The target was the [ribosomal protein bS18]-alanine N-acetyltransferase of Sinimarinibacterium sp. NLF-5-8.

Target sequence: MSEMQLEQVMAIESRASAFGWSIGNFQDCLRAQYGAWVVCAGARVVGYAVLRLAADEAELLNIGVDAAYRRRGIARLLMRHLLAIACAARTRQVLLEVRASNAPAQALYARFGFVQIGRRRDYYRAHDGREDALVLALTLKDH

Starting nanobody, numbered sequentially rather than by an antibody scheme: EVQLVESGGGVVQPGGSLRLSCVASRILSDDDELAWYRQTPGNQRDWLATILSRGLTMYADSVKGRFTVSRDNAKNTVYLQMNSLRPEDTALYYCRDYDTGYWGQGTLVTVSS

The complexes described here were modelled, so every structure and binding outcome is a prediction rather than a measurement.

The first round made L56V+T57V in the binder's CDR2. L56 had rested against target A41 and I74, and T57 had formed a backbone-to-backbone hydrogen bond with target C40. Predicted binding was much weaker, with no reliable placement of the binder. Valine can make the same backbone bond, so shortening residue 56 was perhaps the likelier cause.

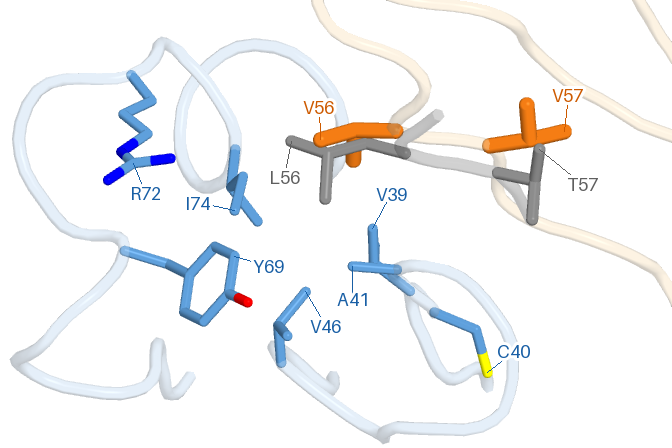
L56V+T57V near target C40, A41 and I74, with old side chains gray, new ones orange and target residues blue. The close-ups each come from a single predicted structure, whose polar contacts are dashed; the text follows the consensus of the predictions, so the two can differ.

Round 2 tried D31L+L52K. D31 in CDR1 had grazed target R76, and L52 in CDR2 had leaned on target L77. The variant was predicted to bind far more weakly and had no dependable pose. Lysine may have been unwelcome so near target R72 and R76.

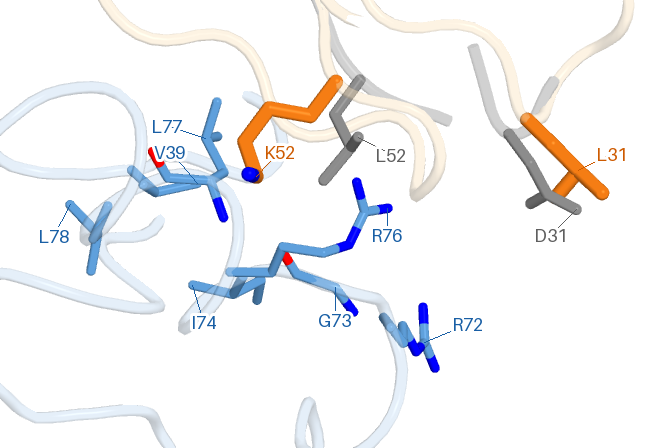
D31L+L52K laid onto the earlier pose, near target R72, R76 and L77.

Next came T57Y+M58S. T57 had bonded to target C40, while M58 had nestled among target W37, V38, V39, L77 and H81. This was a poorer predicted binder. The pose shifted, with Y57 keeping the backbone bond and reaching target G42, and S58 making only a hydrogen bond to the V38 backbone. The added polar contacts apparently could not replace methionine's nonpolar packing.

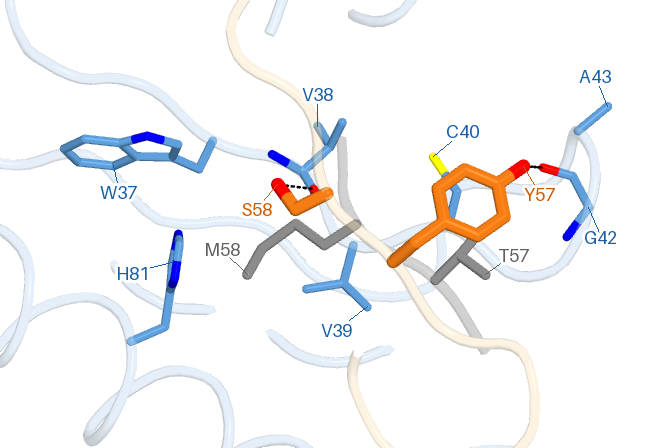
T57Y+M58S with target W37, V38, C40 and G42.

Round 4 made D99T in CDR3, where the aspartate had formed a salt bridge with target R80. The substitution was predicted to be tolerated, but the starting design remained the best so far. Threonine only brushed R80, suggesting that the bridge contributed little here.

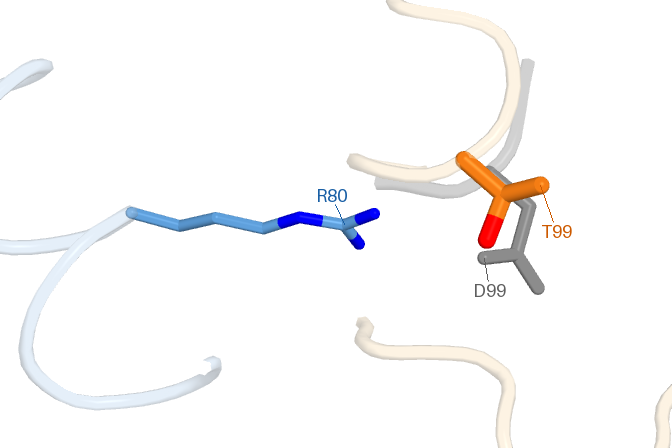
D99T beside target R80.

Round 5 made D31L alone, replacing the aspartate that had skimmed target R76. Predicted binding was weaker. L31 found no lasting partner, and M58 lost target V38, although binder E33 and T50 gained hydrogen bonds to H81. Aspartate may have better suited this exposed spot near an arginine. The smaller drop also suggested that L52K had added to the damage in round 2.

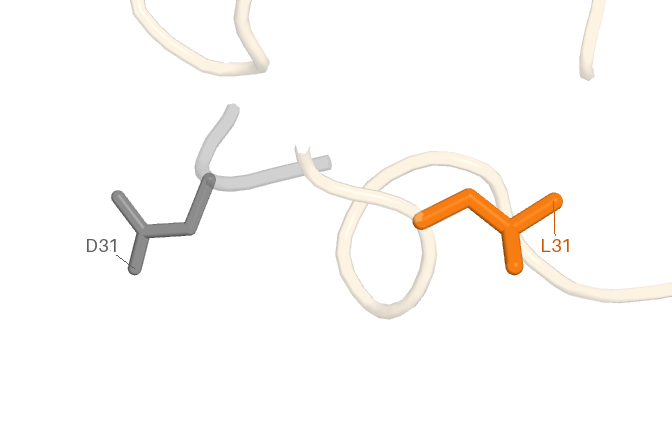
D31L, with the old binder laid onto the new pose.

In round 6, L52I+L56I replaced the leucines that had touched target L77 and target A41 and I74, respectively. Predicted binding was about the same, and the pair was not kept. I52 added G73 and I74, while I56 held I74 but lost A41. Similar nonpolar side chains seemed to trade one contact for another.

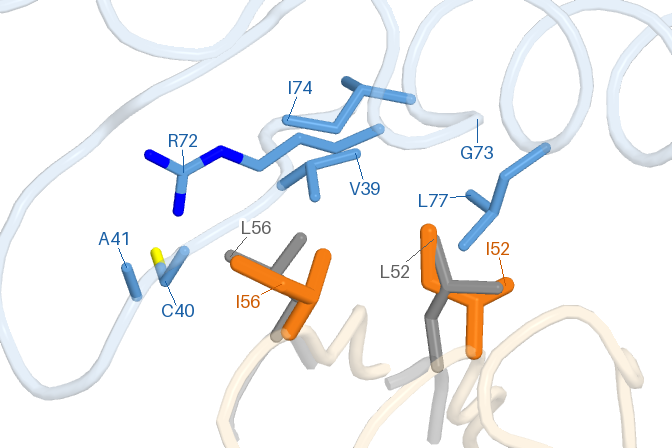
L52I+L56I with target A41, G73, I74 and L77.

Round 7 tried D99R, reversing the charge that had paired with target R80. The variant was predicted to bind more tightly and became the best design so far. R99 made no persistent contact with the target, so the contacts did not explain the gain.

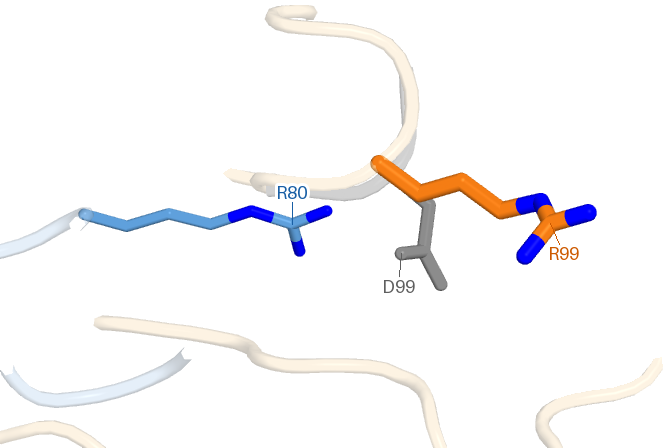
D99R near target R80.

On that background, round 8 made G55A+M58F. G55 had lightly touched target C40, A41 and G42, and M58 had lain against W37, V38, L77 and H81. The pair was predicted to be severely damaging, leaving no credible pose. A rigid ring might not have fitted where flexible methionine did, or the CDR2 turn might have needed glycine.

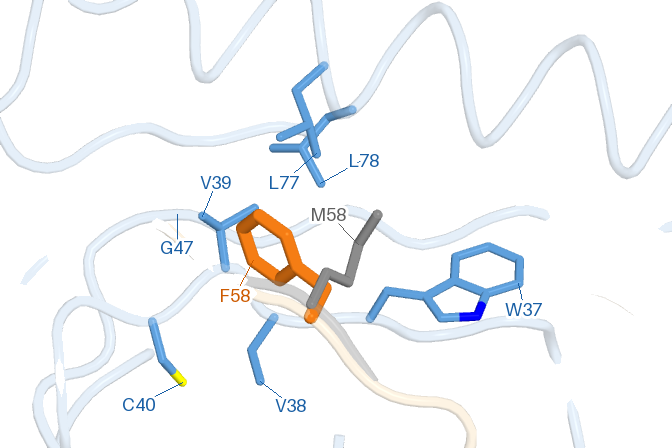
M58F laid onto the earlier pose, among target W37, V38, L77 and L78.

Round 9 made L56G, removing the side chain that had covered target A41 and I74. The variant was a far poorer predicted binder and could not be placed reliably. As a lone substitution, it singled out position 56 as a likely hydrophobic anchor, though glycine may also have loosened the loop.

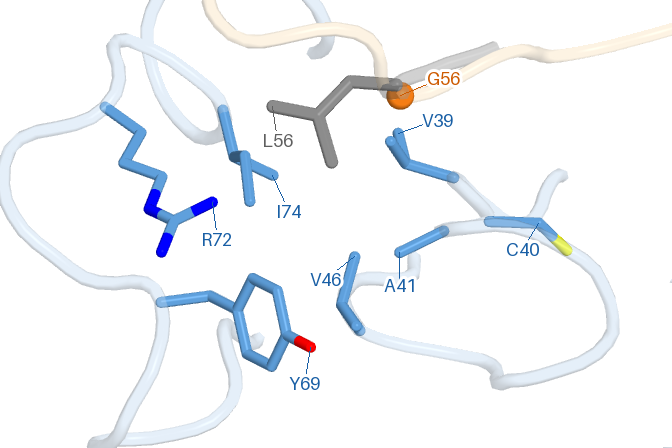
L56G laid onto the earlier pose, near target A41 and I74.

L52S+L56R followed, replacing L52's contacts with target G73 and L77 and L56's with A41 and I74. Predicted binding was much weaker, and no trustworthy pose emerged. Arginine at 56 would have put a positive charge into a nonpolar patch bordered by target R72, which could have been enough by itself.

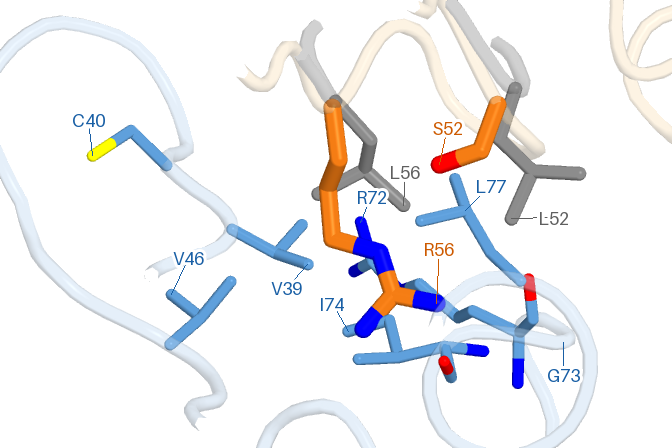
L52S+L56R laid onto the earlier pose, near target R72, I74 and L77.

Round 11 combined D31I+L56Y. D31 had been at the fringe of target R76, and L56 on A41 and I74. Predicted binding was essentially unchanged, so neither was adopted. I31 had no stable contact, whereas Y56 kept A41 and I74, reached Y69 and R72, and hydrogen-bonded to R72. The site evidently had room for a ring, whose benefit may have been offset by losing D31.

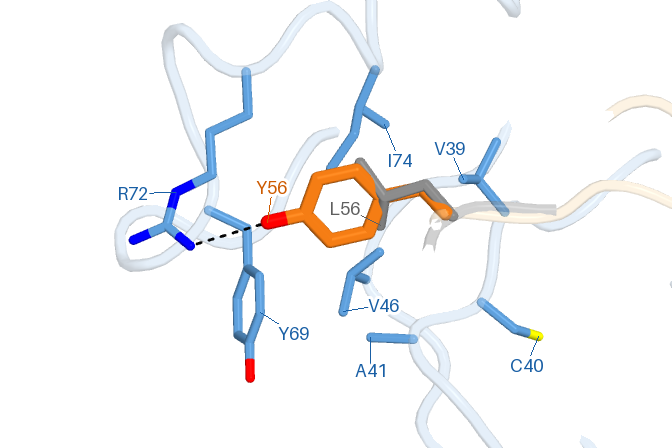
L56Y with target A41, Y69, R72 and I74.

Round 12 made E33V+L56F. E33 in CDR1 had touched target L77 and formed a salt bridge with R80, while L56 had sat on A41 and I74. The pair was predicted to be advantageous and was carried forward with R99. V33 lay against L77 and R80, and F56 spread across target V39, A41, V46, Y69 and I74. Fuller coverage of this hydrophobic patch between strands and helix was a plausible reason, but neither substitution was tested alone.

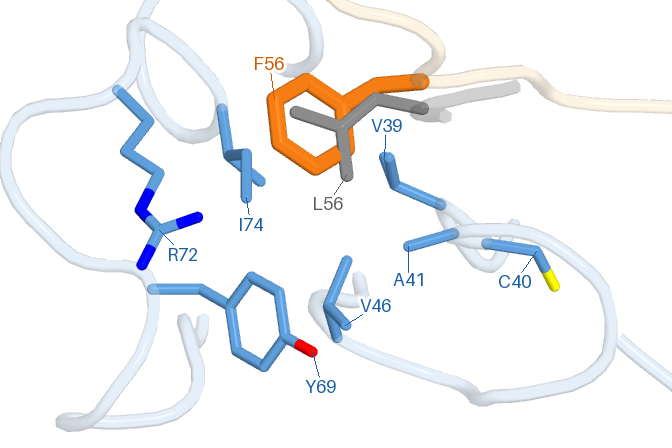
L56F among target V39, A41, V46, Y69 and I74.

Round 13 tried R54D+Y98G. R54 in CDR2 had made no regular contact, while Y98 in CDR3 had lain on target H81 and A84 and hydrogen-bonded to H81. The variant was predicted to bind much more weakly, without a convincing pose. Stripping the ring from the target helix was the more obvious explanation, though the charge reversal could have contributed.

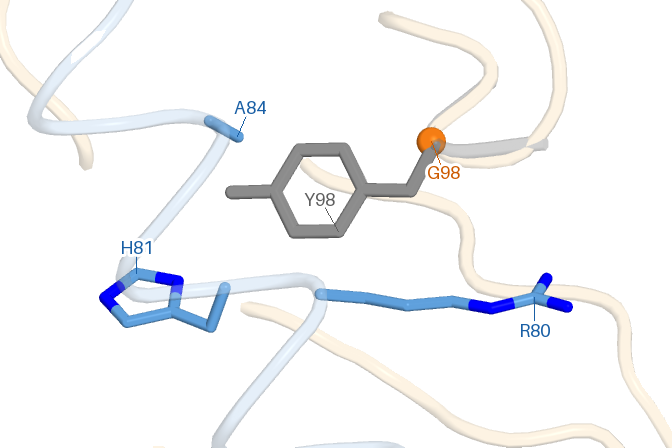
Y98G laid onto the earlier pose, by target R80, H81 and A84.

In round 14, L52G+Y98I replaced the leucine on target L77 and the tyrosine on H81 and A84. The pair was predicted to be tolerated, with no gain, and was set aside. G52 scarcely reached L77, I98 settled on R80 and A84, and binder R54 and R99 picked up target R72 and R80. In this combination, neither bulk at 52 nor Y98's hydrogen bond appeared essential.

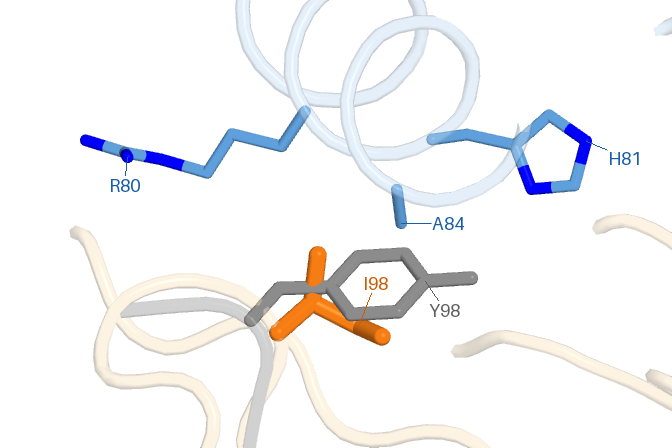
Y98I against target R80, H81 and A84.

Round 15 made G55W+F56S. G55 had grazed target C40 and A41, and F56 had filled the patch around V39, V46, Y69 and I74. Predicted binding was far weaker, and the modelled binder found no settled position. Serine probably left the patch empty, as glycine would have in round 9, and tryptophan may have crowded the turn.

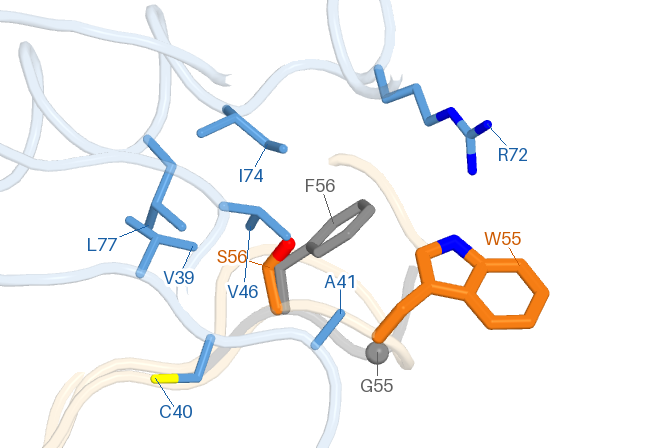
G55W+F56S laid onto the earlier pose, near target C40, A41 and I74.

Next was M58Q+Y98L. M58 had contacted target W37, V39, L78 and H81, and Y98 had met H81 and A84. This was a much poorer predicted binder with no reliable pose. Since isoleucine had been accepted at 98, suspicion fell mainly on placing a polar amide in methionine's greasy groove.

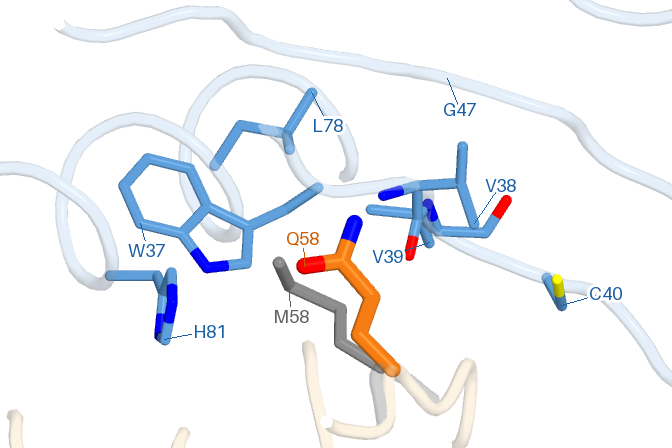
M58Q laid onto the earlier pose, among target W37, V39, L78 and H81.

Round 17 tried L52N+R99D. L52 had rested on target L77, and R99 had lacked a consistent partner. The variant was predicted to bind more tightly and became the best design so far. N52 kept L77 and hydrogen-bonded to the backbone of target R72, while the restored D99 bridged to both R76 and R80. Binder D31 also gained a backbone hydrogen bond with R76. Polar groups seemed to suit this arginine-rich edge, but since arginine had beaten aspartate in round 7, either the preference at 99 depended on context or N52 supplied the gain.

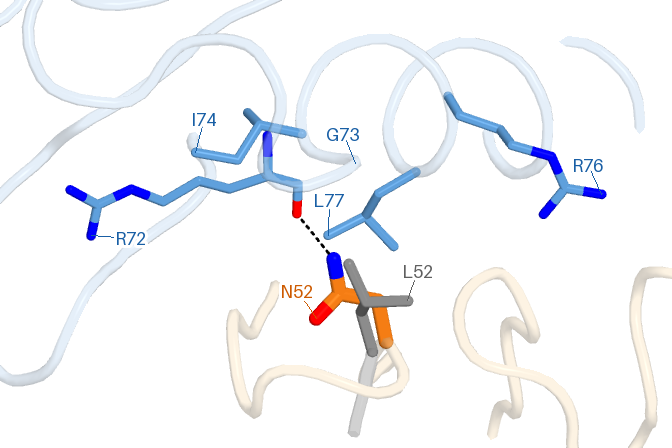
L52N with target R72, R76 and L77.

Round 18 made M58E, where methionine had sat among target W37, V39, L77, L78 and H81. It was predicted to be highly damaging, and no dependable pose remained. Burying a charge between the target's strand and helix was probably too costly.

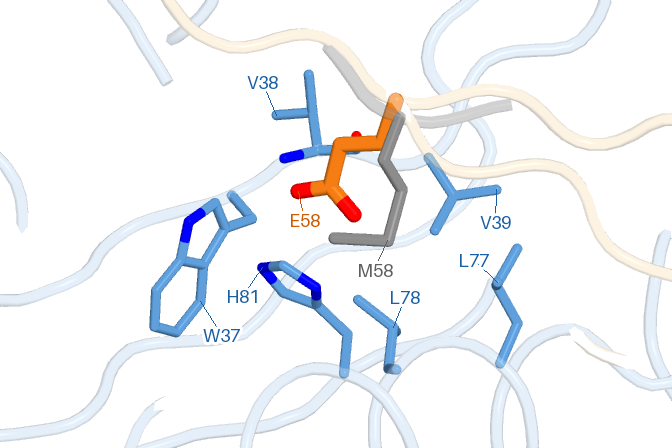
M58E laid onto the earlier pose, among target W37, V39, L77 and L78.

The best design overall came from round 17 and differed from the start by E33V+L52N+L56F. It was predicted to bind far more tightly than the starting nanobody, with a confidently modelled interface.

Final sequence: EVQLVESGGGVVQPGGSLRLSCVASRILSDDDVLAWYRQTPGNQRDWLATINSRGFTMYADSVKGRFTVSRDNAKNTVYLQMNSLRPEDTALYYCRDYDTGYWGQGTLVTVSS

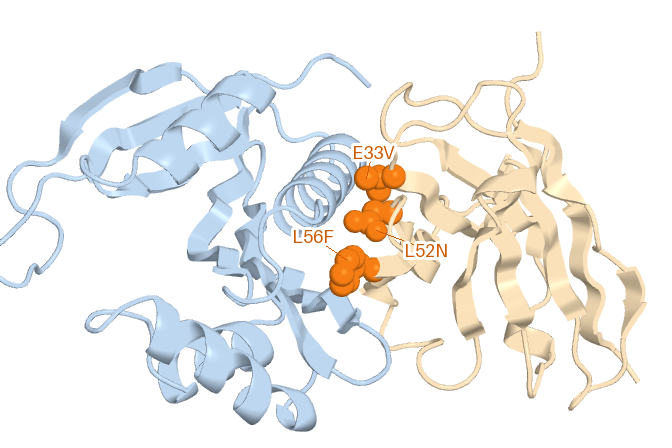
The final complex, with the target pale blue, the binder pale orange and side chains that differ from the start as orange spheres.

Overall, the predictions favored a hydrophobic CDR2 core at binder positions 56 and 58. Position 56 needed a sizeable nonpolar or aromatic side chain, with phenylalanine covering target V39, A41, V46, Y69 and I74 in the best design. Position 58 favored methionine against target W37, V39, L77, L78 and H81. Between them, residue 57 paired its backbone with target C40.

Around that core, the predictions favored tyrosine or isoleucine at 98 on the target helix, and the best design had valine at 33 against L77 and R80. Along the edge formed by target R72, R76 and R80, it carried D31, N52 and D99, although 52 and 99 accepted quite different residues and salt bridges were no sure guide. The predictions argued against small or charged residues at 56, any of the tested replacements for M58, and leucine at 31. Replacing G55, lysine at 52 and glycine at 98 also looked risky, but were seen only alongside other substitutions.